A nanobody against ribosome-binding factor A from Chloroflexota

A methionine sits at the heart of this site on ribosome-binding factor A from Chloroflexota, with aliphatic side chains on one side, a charged loop on the other and the face of a helix close by.

Target sequence: MQASRRTERVNVLLRQKLSEIIAQEMKDPRLAHIITIVHVGISRDLRHAKVFTSVLGGPEESNAAVETLNAASGFLRRELTTRVSLKTIPFLSFILDNSIEEGTYILRKITEVGSKDSSEDTSDEQ

Starting nanobody: DVQLQESGGGLVQAGGSLRLSCAASGSPVLGFRSGWWRQAPGKEREFVARIALGISKELADSVKGRFTISIDSAENTLALQMNRLKPEDTAVYYCFARLGGSYWGQGTQVTVSS

Computed backbone of the complex, before any changes:
């Protein structure tokens, strides 16, 4: 289902403001790149928002980051109340989003079909 | 409000180990950005270790390879495992957390005898 024009504007606003808040609280550009808010899906009554989040890292790192964001959701919601002019500020649920990873997977599949054997990631130590 | 309480300090011989813990009350978000700083007598407080987003870890060069920082999400506690302790590690160790403001514990004394 597509969101209404009003809910779409709210989703975009929340995505922008949440990204700004998280970056400000991190204070470190390296940390700001670990997390990307992909999109926000607010409920029809505007009381709950799903915040779809992409995390750089493996499954364990991704789950830990999302768990941390959910533990901070009360603080993040409170920060929104001072930064947006909405009648109702939604409760936030951060959800791991695999759409960026899915896109990468699809591109790798296409590349594998259309090219010679590609080297796998080497056992590179860093 | 937010209160941080360290534990696990004490007296230990050089080469020994200690495990410090920090428990938070009032706010459960130790994993967002938290860590450990220390202060020896007559010296300025110095950075020891931090963890952010539950996964990103940084340690001071002086403790790399000897200290490990971790979070126990079930108990909402931050830990610092200190191995191969040296007399130079003697200090008061402070838990630090940052979310909306900066919060410090009252400190726990670590004394490493030679």
């Amino acid at each position: 289902m597509q969101a209404s024009r009003r809910t779409e504007r709210v989703n975009v606003l929340l995505r922008q403001k949440l990204s700004e808040i998280i970056a400000q609280e991190m204070k470190d550009p390296r940390l700001a790149h670990i997390i990307t808010i992909v999109h926000v899906g607010i409920s029809r009554d505007l009381r709950h928002a799903k915040v779809f989040t992409s995390v750089l890292g493996g499954p364990e790192e991704s789950n830990a980051a999302v768990e941390t964001l959910n533990a901070a959701s009360g603080f993040l919601r409170r920060e929104l109340t001072t930064r947006v002019s909405l009648k109702t500020i939604p409760f936030l649920s951060f959800i791991l989003d695999n759409s960026i990873e899915e896109g990468t997977y699809i591109l790798r599949k296409i590349t594998e079909v259309g090219s010679k054997d590609s080297s796998e990631d080497t056992s590179d130590e860093q | 409000d937010v209160q941080l309480q360290e534990s696990g300090g004490g007296l230990v011989q050089a080469g020994g180990s200690l495990r410090l813990s920090c428990a938070a009350s009032g706010s459960p978000v130790l994993g967002f950005r938290s860590g450990w700083w220390r202060q020896a007598p007559g010296k300025e407080r110095e950075f020891v270790a931090r963890i952010a987003l539950g996964i990103s870890k940084e340690l001071a060069d002086s403790v790399k390879g000897r200290f490990t920082i971790s979070i126990d999400s079930a108990e909402n506690t931050l830990a610092l495992q200190m191995n191969r302790l040296k007399p130079e590690d003697t200090a008061v160790y402070y838990c630090f957390a940052r979310l909306g403001g900066s919060y410090w514990g009252q400190g726990t004394q670590v004394t490493v005898s030679s």

Both chains are numbered sequentially, so the nanobody's positions follow no antibody scheme. All structures and changes in binding described here were computed, and none was measured.

That methionine, the target's Met26, initially lay against the binder's Phe32 in CDR1 and Leu53 in CDR2. The binder's Val29 rested on the target's helical Ala71 and Ala72, while in CDR3 Leu99 met the target's Phe75 and the Gly100 backbone hydrogen-bonded to the target's Glu25. Every swap was made in the binder, and each variant was compared with the parent, the best design up to that point.

Variant 1. With V29S, A52G and L99T, the modelled interaction got much weaker, and no reliable pose emerged. The binder's Val29 had covered the target's Ala71 and Ala72, Ala52 had grazed the target's Leu31, and Leu99 had leaned on the target's Phe75. Losing nonpolar surface in every loop at once probably mattered, though the swaps could not be separated. The parent stayed.

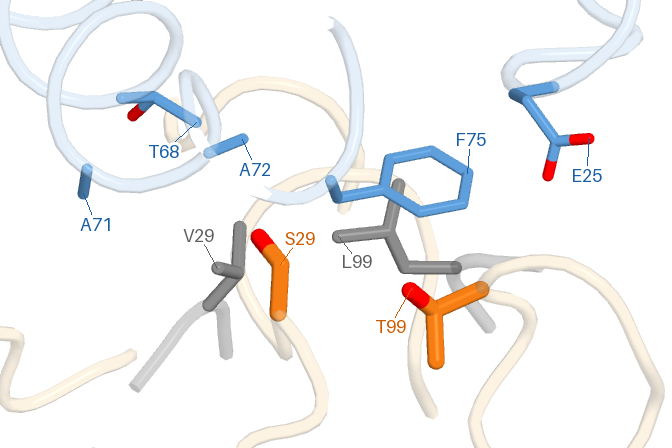
V29S and L99T near the target's Ala71, Ala72 and Phe75, with old side chains in gray, new ones in orange and target residues in blue. These views use one predicted model apiece and draw its polar contacts as dashes; some don't hold up in repeat predictions, and the text doesn't count them.

Variant 2. A52K and K57T gave what was expected to be a weaker binder. In CDR2, Lys52 formed a salt bridge with the target's Asp28 and lay against its Leu31, while position 57 had no lasting contact before or after. The pose shifted, and the binder lost Val29's contact with the target's Ala72 and Arg33's hydrogen bond to the target's Met26 backbone. The new pairing apparently did not pay for the rearrangement, and neither swap was kept.

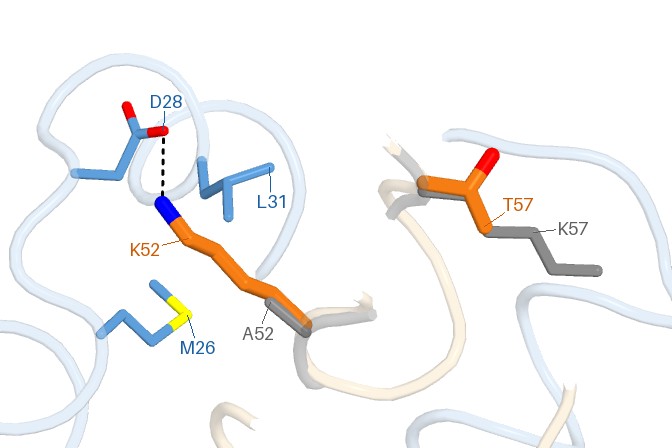
A52K and K57T with the target's Met26, Asp28 and Leu31, the old binder overlaid on the new pose.

Variant 3. G31Y with L99K weakened the modelled interaction. The nanobody docked differently: its Tyr31, replacing a glycine that had skimmed the target's Thr68, lay against the target's Ile34 and Glu61 and hydrogen-bonded to the backbone of the target's Leu56. The binder's Lys99 paired with the target's Glu60, abandoning Phe75. Added bulk or the loss of a nonpolar contact could have displaced the original pose, and the parent remained.

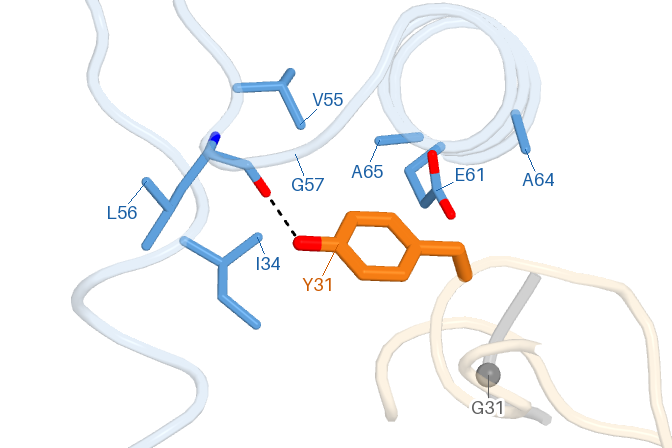
G31Y among the target's Ile34, Leu56 and Glu61, with the old binder superimposed on the new pose.

Variant 4. L53P alone was expected to make a far weaker binder, and the complex could not be placed with confidence. The binder's Leu53 had reached the target's Met26 and Ile35. Proline has a shorter reach and constrains the backbone, so it may have both vacated this hydrophobic patch and bent CDR2. Leucine stayed.

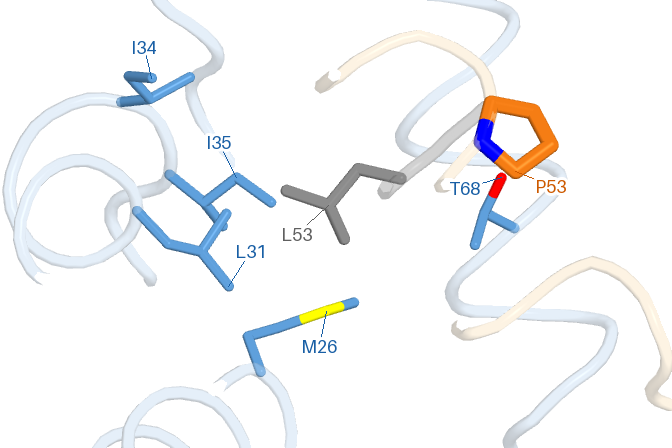
L53P beside the target's Met26, Leu31 and Ile35.

Variant 5. When A52K was combined with S56L, the modelled interaction got stronger. In a shifted pose, the binder's Lys52 lay along the target's Met26 and formed salt bridges with its Asp28 and Glu120, despite the nearby positive charge of its Arg30. Leu56, replacing a serine that had only brushed the target's Leu31, nestled against that residue and the target's Arg30, Ile34 and Ile110. Since the lysine had also appeared in variant 2, its partner swap evidently mattered, perhaps because leucine added hydrophobic support. This became the parent.

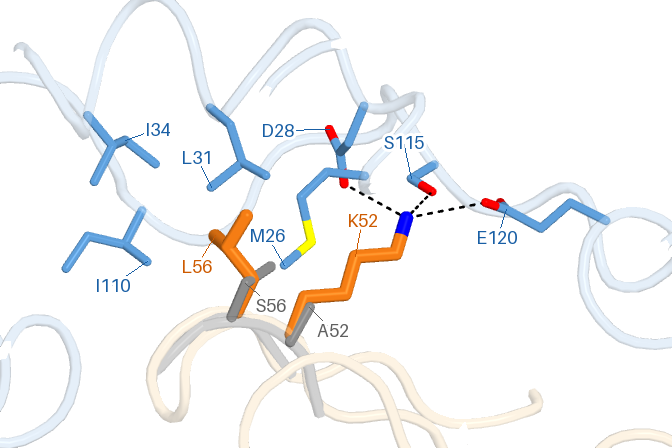
A52K and S56L with the target's Met26, Asp28, Leu31, Ile34 and Glu120, the old binder laid over the new pose.

Variant 6. The single swap G31S was expected to give a much stronger binder. Where glycine had hardly met the target's Thr68, serine sat against it and made a hydrogen bond, a natural match between small hydroxyl side chains. The pose adjusted, and the binder's Arg33 and Lys52 gained hydrogen bonds to the backbone of the target's Glu25 and Met26, respectively. Serine seems to have helped seat both loops, and it was carried forward.

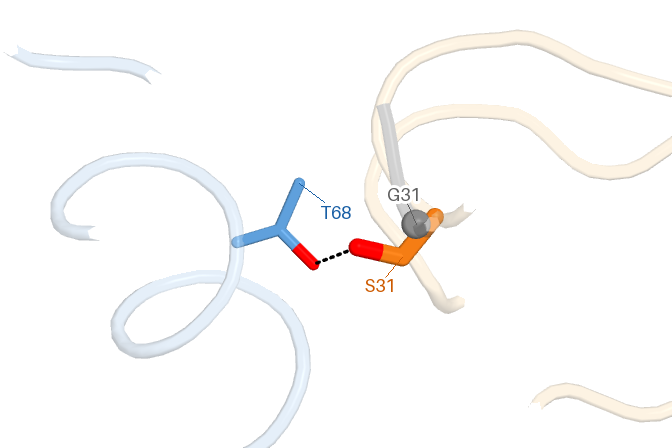
G31S next to the target's Thr68.

Variant 7. L53P together with L99S left the modelled interaction far weaker, without a dependable pose. In the parent, the binder's Leu53 touched the target's Met26, Ile35 and Leu69, and Leu99 met the target's Phe75. Proline had been disruptive by itself in variant 4, so this said little about the serine. Both were discarded.

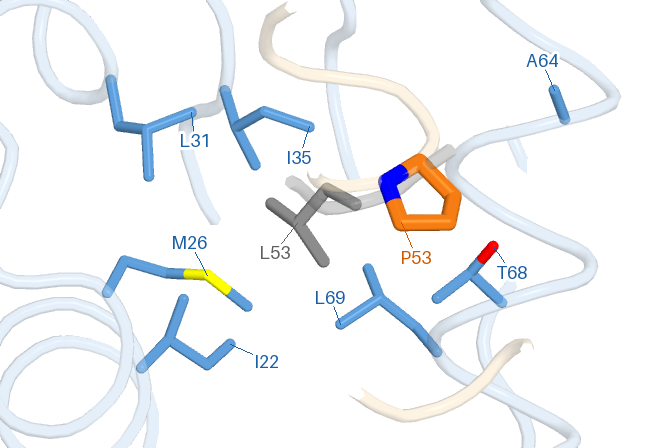
L53P near the target's Met26, Ile35 and Leu69, with the variant placed on the earlier design's pose.

Variant 8. The variant carrying L56F and G100D was expected to be a much weaker binder. Its Phe56 kept the leucine's contact with the target's Leu31 and added Ile34. Asp100 met the target's Phe75 and formed a salt bridge with its Arg78, in place of the glycine's backbone bond to the target's Glu25. These contacts did not readily explain the drop, although the binder's Ile55 did leave the target's Ala65. The parent was unchanged.

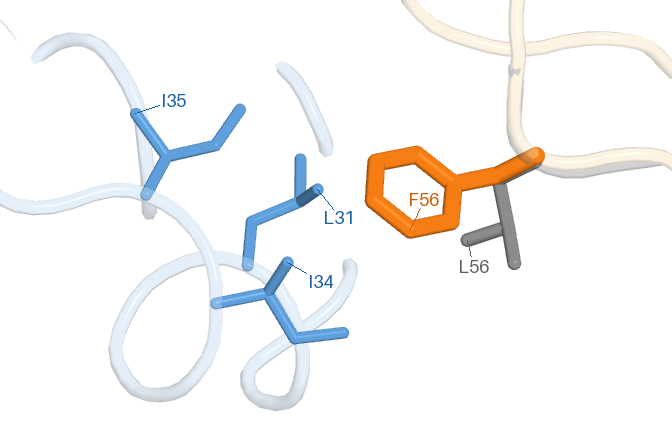
L56F against the target's Leu31, Ile34 and Ile35, with the old binder overlaid on the new pose.

Variant 9. With K52N alone, the modelled interaction weakened sharply. The binder's lysine had lain along the target's Met26, hydrogen-bonded to its backbone and paired with the target's Asp28. Asparagine, shorter and neutral, only rested against the target's Leu31, and the binder's Arg33 also lost its bond to the target's Glu25 backbone. Reach and positive charge both appeared useful here, and lysine was retained.

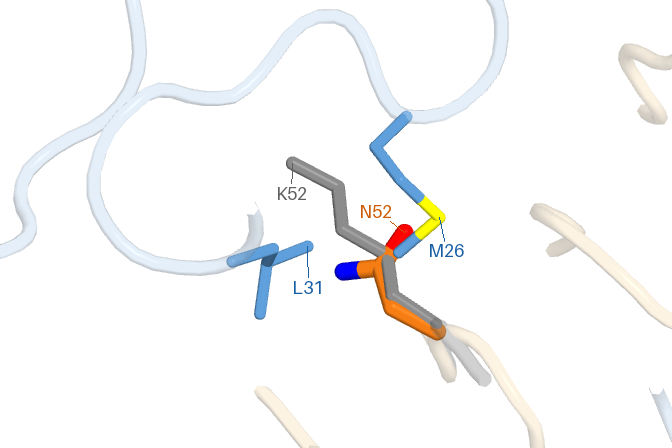
K52N with the target's Met26 and Leu31, the old binder superimposed on the new pose.

Variant 10. S31N, K52R and G100N made for a far weaker modelled interaction and no trustworthy pose. They altered the binder residues that had bonded to the target's Thr68, its Met26 and Asp28, and its Glu25, respectively. Arginine preserved the charge at position 52, but its broad, flat tip may not have fitted where lysine's amine did. Any of the swaps could have been responsible, and none was kept.

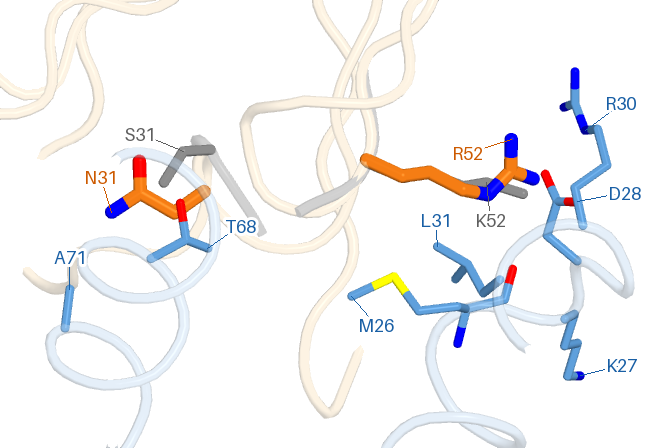
K52R and S31N near the target's Met26, Asp28 and Thr68, with the variant set on the earlier design's pose.

Variant 11. A much weaker binder was expected from F32G, K52R and L53S, and its placement was uncertain. The binder's Phe32 had spanned the target's Glu25, Met26, Thr68 and Ala72, while Lys52 and Leu53 also touched the target's Met26. Glycine and serine would leave much of that methionine uncovered, which could account for the result whatever arginine did. The parent stood.

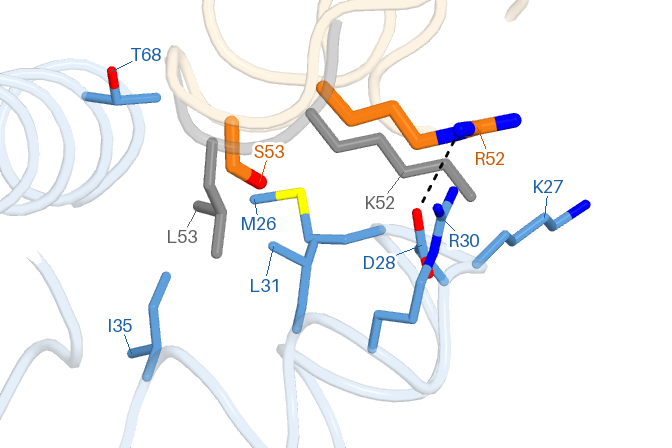
K52R and L53S around the target's Met26, Asp28 and Ile35.

Variant 12. V29F and F32W left the modelled interaction about the same. The binder's Phe29 kept the target's Ala71 but not Ala72. Trp32 held on to the target's Glu25, Met26 and Ala72 and traded Thr68 for Leu76, while the binder's Glu58 lost its salt bridge to the target's Arg30. This face seemed to have room for larger aromatic rings, but with no net gain the parent was kept.

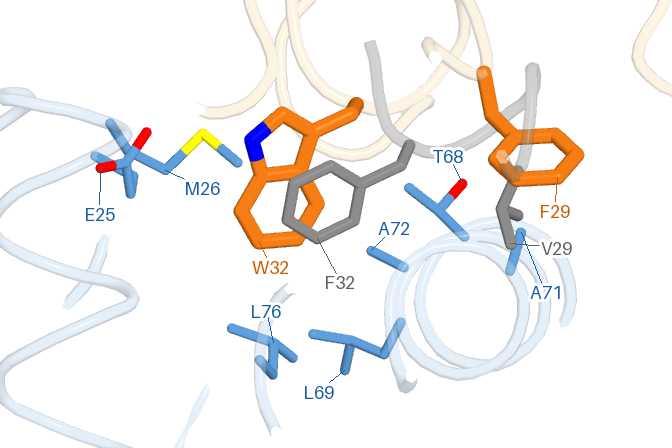
F32W and V29F with the target's Met26, Ala71, Ala72 and Leu76.

Variant 13. With V29A, S31G and L56I, the design was expected to be a weaker binder. Its Ala29 still met the target's Ala71 and Ala72, and Ile56 touched the target's Ile34 as well as Leu31. Gly31, however, could not hydrogen-bond to the target's Thr68, and the bonds from the binder's Arg33 and Lys52 to the target's backbone vanished. This undid the bonds gained in variant 6, making the glycine the likeliest cause. The swaps were dropped.

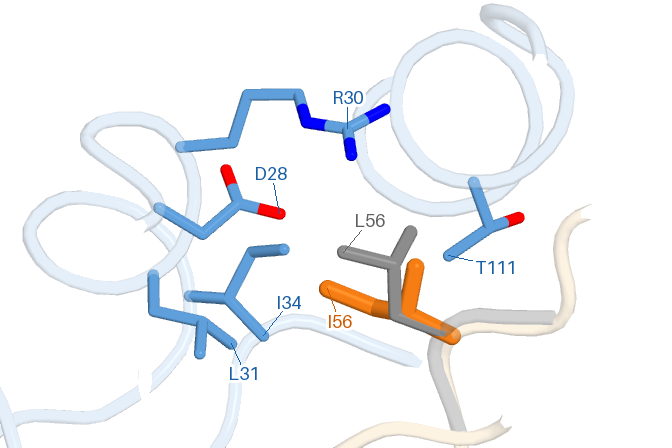
L56I beside the target's Leu31 and Ile34, with the old binder laid over the new pose.

Variant 14. After L53V and L99G, the modelled interaction was far weaker and no convincing pose was found. Valine kept position 53 hydrophobic but may have been too short to span the target's Met26, Ile35 and Leu69. Glycine also removed the side chain that had met the target's Phe75, so the cause remained ambiguous. Both leucines stayed.

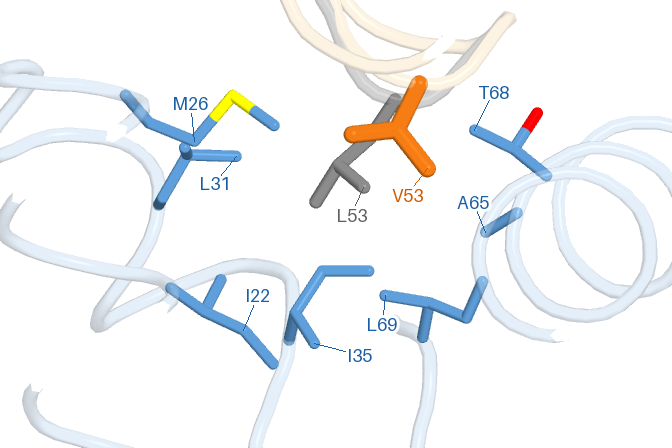
L53V facing the target's Met26, Ile35 and Leu69, with the variant overlaid on the earlier design's pose.

Variant 15. S31Y plus G100N was expected to yield a much weaker binder. Its Tyr31 lay across the target's Thr68 and Ala71 without serine's hydrogen bond, and Asn100 only skirted the target's Glu25, to which glycine had bonded. As the pose moved, the binder's Val29 left the target's Ala71 and Phe32 left the target's Thr68. The tyrosine may have crowded its neighbours off the helix, though the asparagine could have contributed. Neither was adopted.

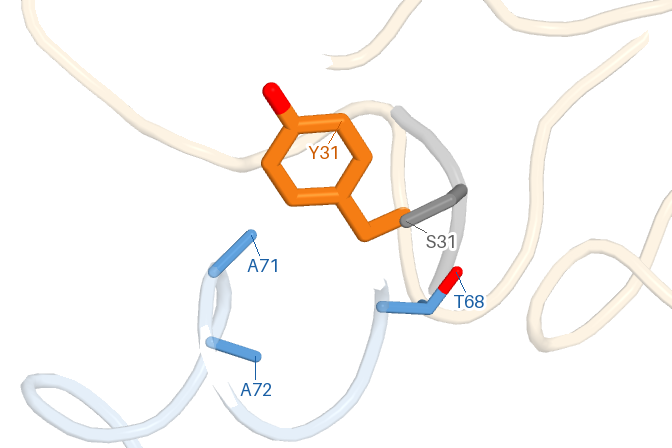
S31Y with the target's Thr68, Ala71 and Ala72, the old binder superimposed on the new pose.

Variant 16. V29I and L56H greatly weakened the modelled interaction. The binder's Ile29 made no lasting contact where valine had met the target's Ala71 and Ala72. The more polar His56 gave up the target's Leu31 and only glanced off its Asp28 and Arg30. The binder's Ser31 and Lys52 lost their hydrogen bonds too, suggesting that poorer nonpolar contacts had unsettled the polar ones. The parent carried on.

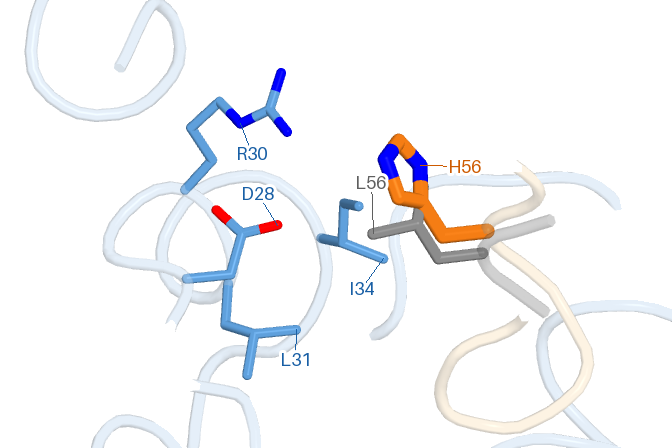
L56H near the target's Asp28, Arg30, Leu31 and Ile34.

Variant 17. The combination of R33K, G54A and K57T was expected to be a stronger binder. Its Lys33 preserved arginine's hydrogen bond to the target's Glu25 backbone. Ala54 set a methyl group against the target's Ala64, which glycine had scarcely reached, and Thr57 made a backbone hydrogen bond to the target's Arg30 where lysine had no steady partner. The binder's Phe32 gained the target's Phe75, though Gly100 lost its bond to the target's Glu25. A closer fit was a plausible explanation, but no swap could be singled out, and K57T had made no such bond in variant 2. All three entered the parent.

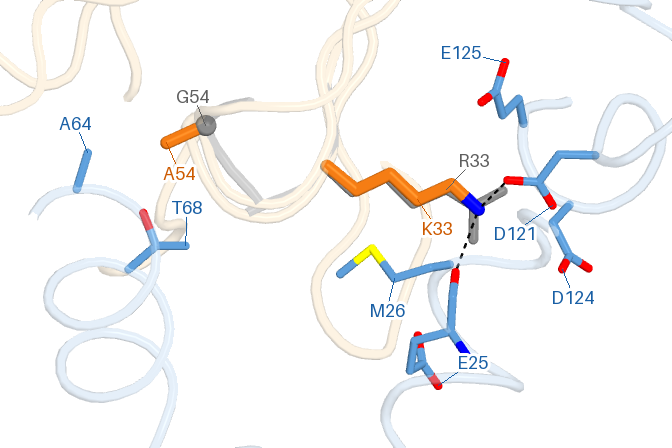
R33K and G54A with the target's Glu25, Met26, Ala64 and Thr68, the old binder overlaid on the new pose.

Variant 18. With F32L and R98K, the modelled interaction got weaker. The binder's Leu32 still touched the target's Met26 and Ala72 but missed Glu25, Thr68 and Phe75, and the neighbouring Ser31 and Lys33 lost their hydrogen bonds. Position 98 was only marginally in touch with the target's Glu25 either way. Loss of the broad aromatic ring was therefore the likelier cause, and the parent was retained.

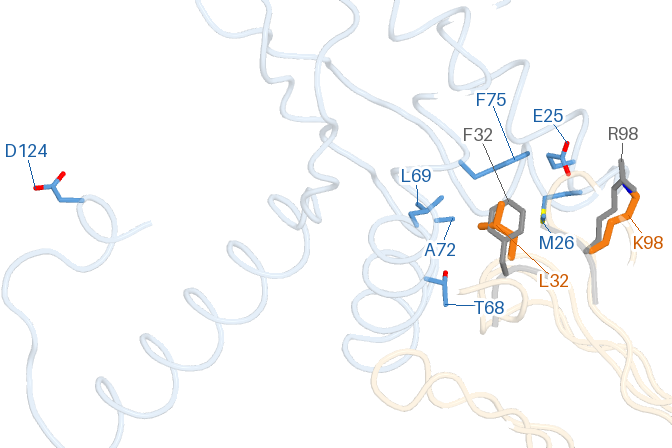
F32L and R98K with the target's Glu25, Met26, Thr68, Ala72 and Phe75.

Variant 19. R50M, L53R and R98G produced what was expected to be a far weaker binder, with no credible pose. The binder's Arg50 had made no stable contact, and Arg98 very little. Leu53, by contrast, had sat among the target's Met26, Ile35 and Leu69, where a charged arginine would be poorly accommodated. That was the probable cause, though it was not isolated, and the swaps were set aside.

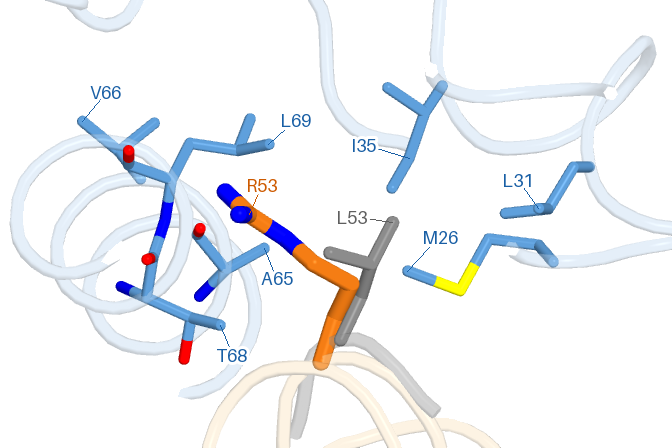
L53R near the target's Met26, Ile35 and Leu69, with the variant placed on the earlier design's pose.

The best design overall was variant 17, carrying G31S, R33K, A52K, G54A, S56L and K57T. It had a confidently modelled interface and was expected to be a much stronger binder than the starting nanobody.

Final sequence: DVQLQESGGGLVQAGGSLRLSCAASGSPVLSFKSGWWRQAPGKEREFVARIKLAILTELADSVKGRFTISIDSAENTLALQMNRLKPEDTAVYYCFARLGGSYWGQGTQVTVSS

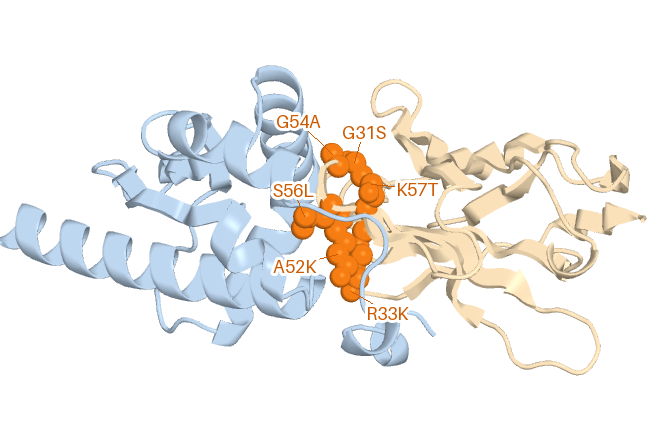
The final complex, with the target in pale blue, the binder in pale orange and side chains that differ from the start as orange spheres.

The predictions favored a binder that enclosed the target's Met26 with an aromatic ring at position 32, a leucine at 53 that also reached the target's Ile35 and Leu69, and a lysine at 52 paired with the target's Asp28. They also favored serine at 31, hydrogen-bonded to the target's Thr68. The support for Ser31, Lys52 and Leu53 was the most direct, since each was tested by a single swap.

Around that core, the preferred binder had leucine at 56 near the target's Ile34, with nonpolar side chains at 29 and 99 facing the target's Ala71 and Phe75. Lys33 and Thr57 supplied hydrogen bonds to the target's Glu25 and Arg30, and Ala54 fitted against its Ala64, although these were favored only as a group.

The predictions argued against proline at 53, asparagine at 52 and glycine at 31. Less directly, from combined swaps, they disfavored short or charged side chains at 53, bulk at 31, losing the ring at 32, and replacing Leu99 or Gly100. A new salt bridge did not by itself ensure stronger predicted binding, and the best models set their polar contacts around a well-covered hydrophobic patch.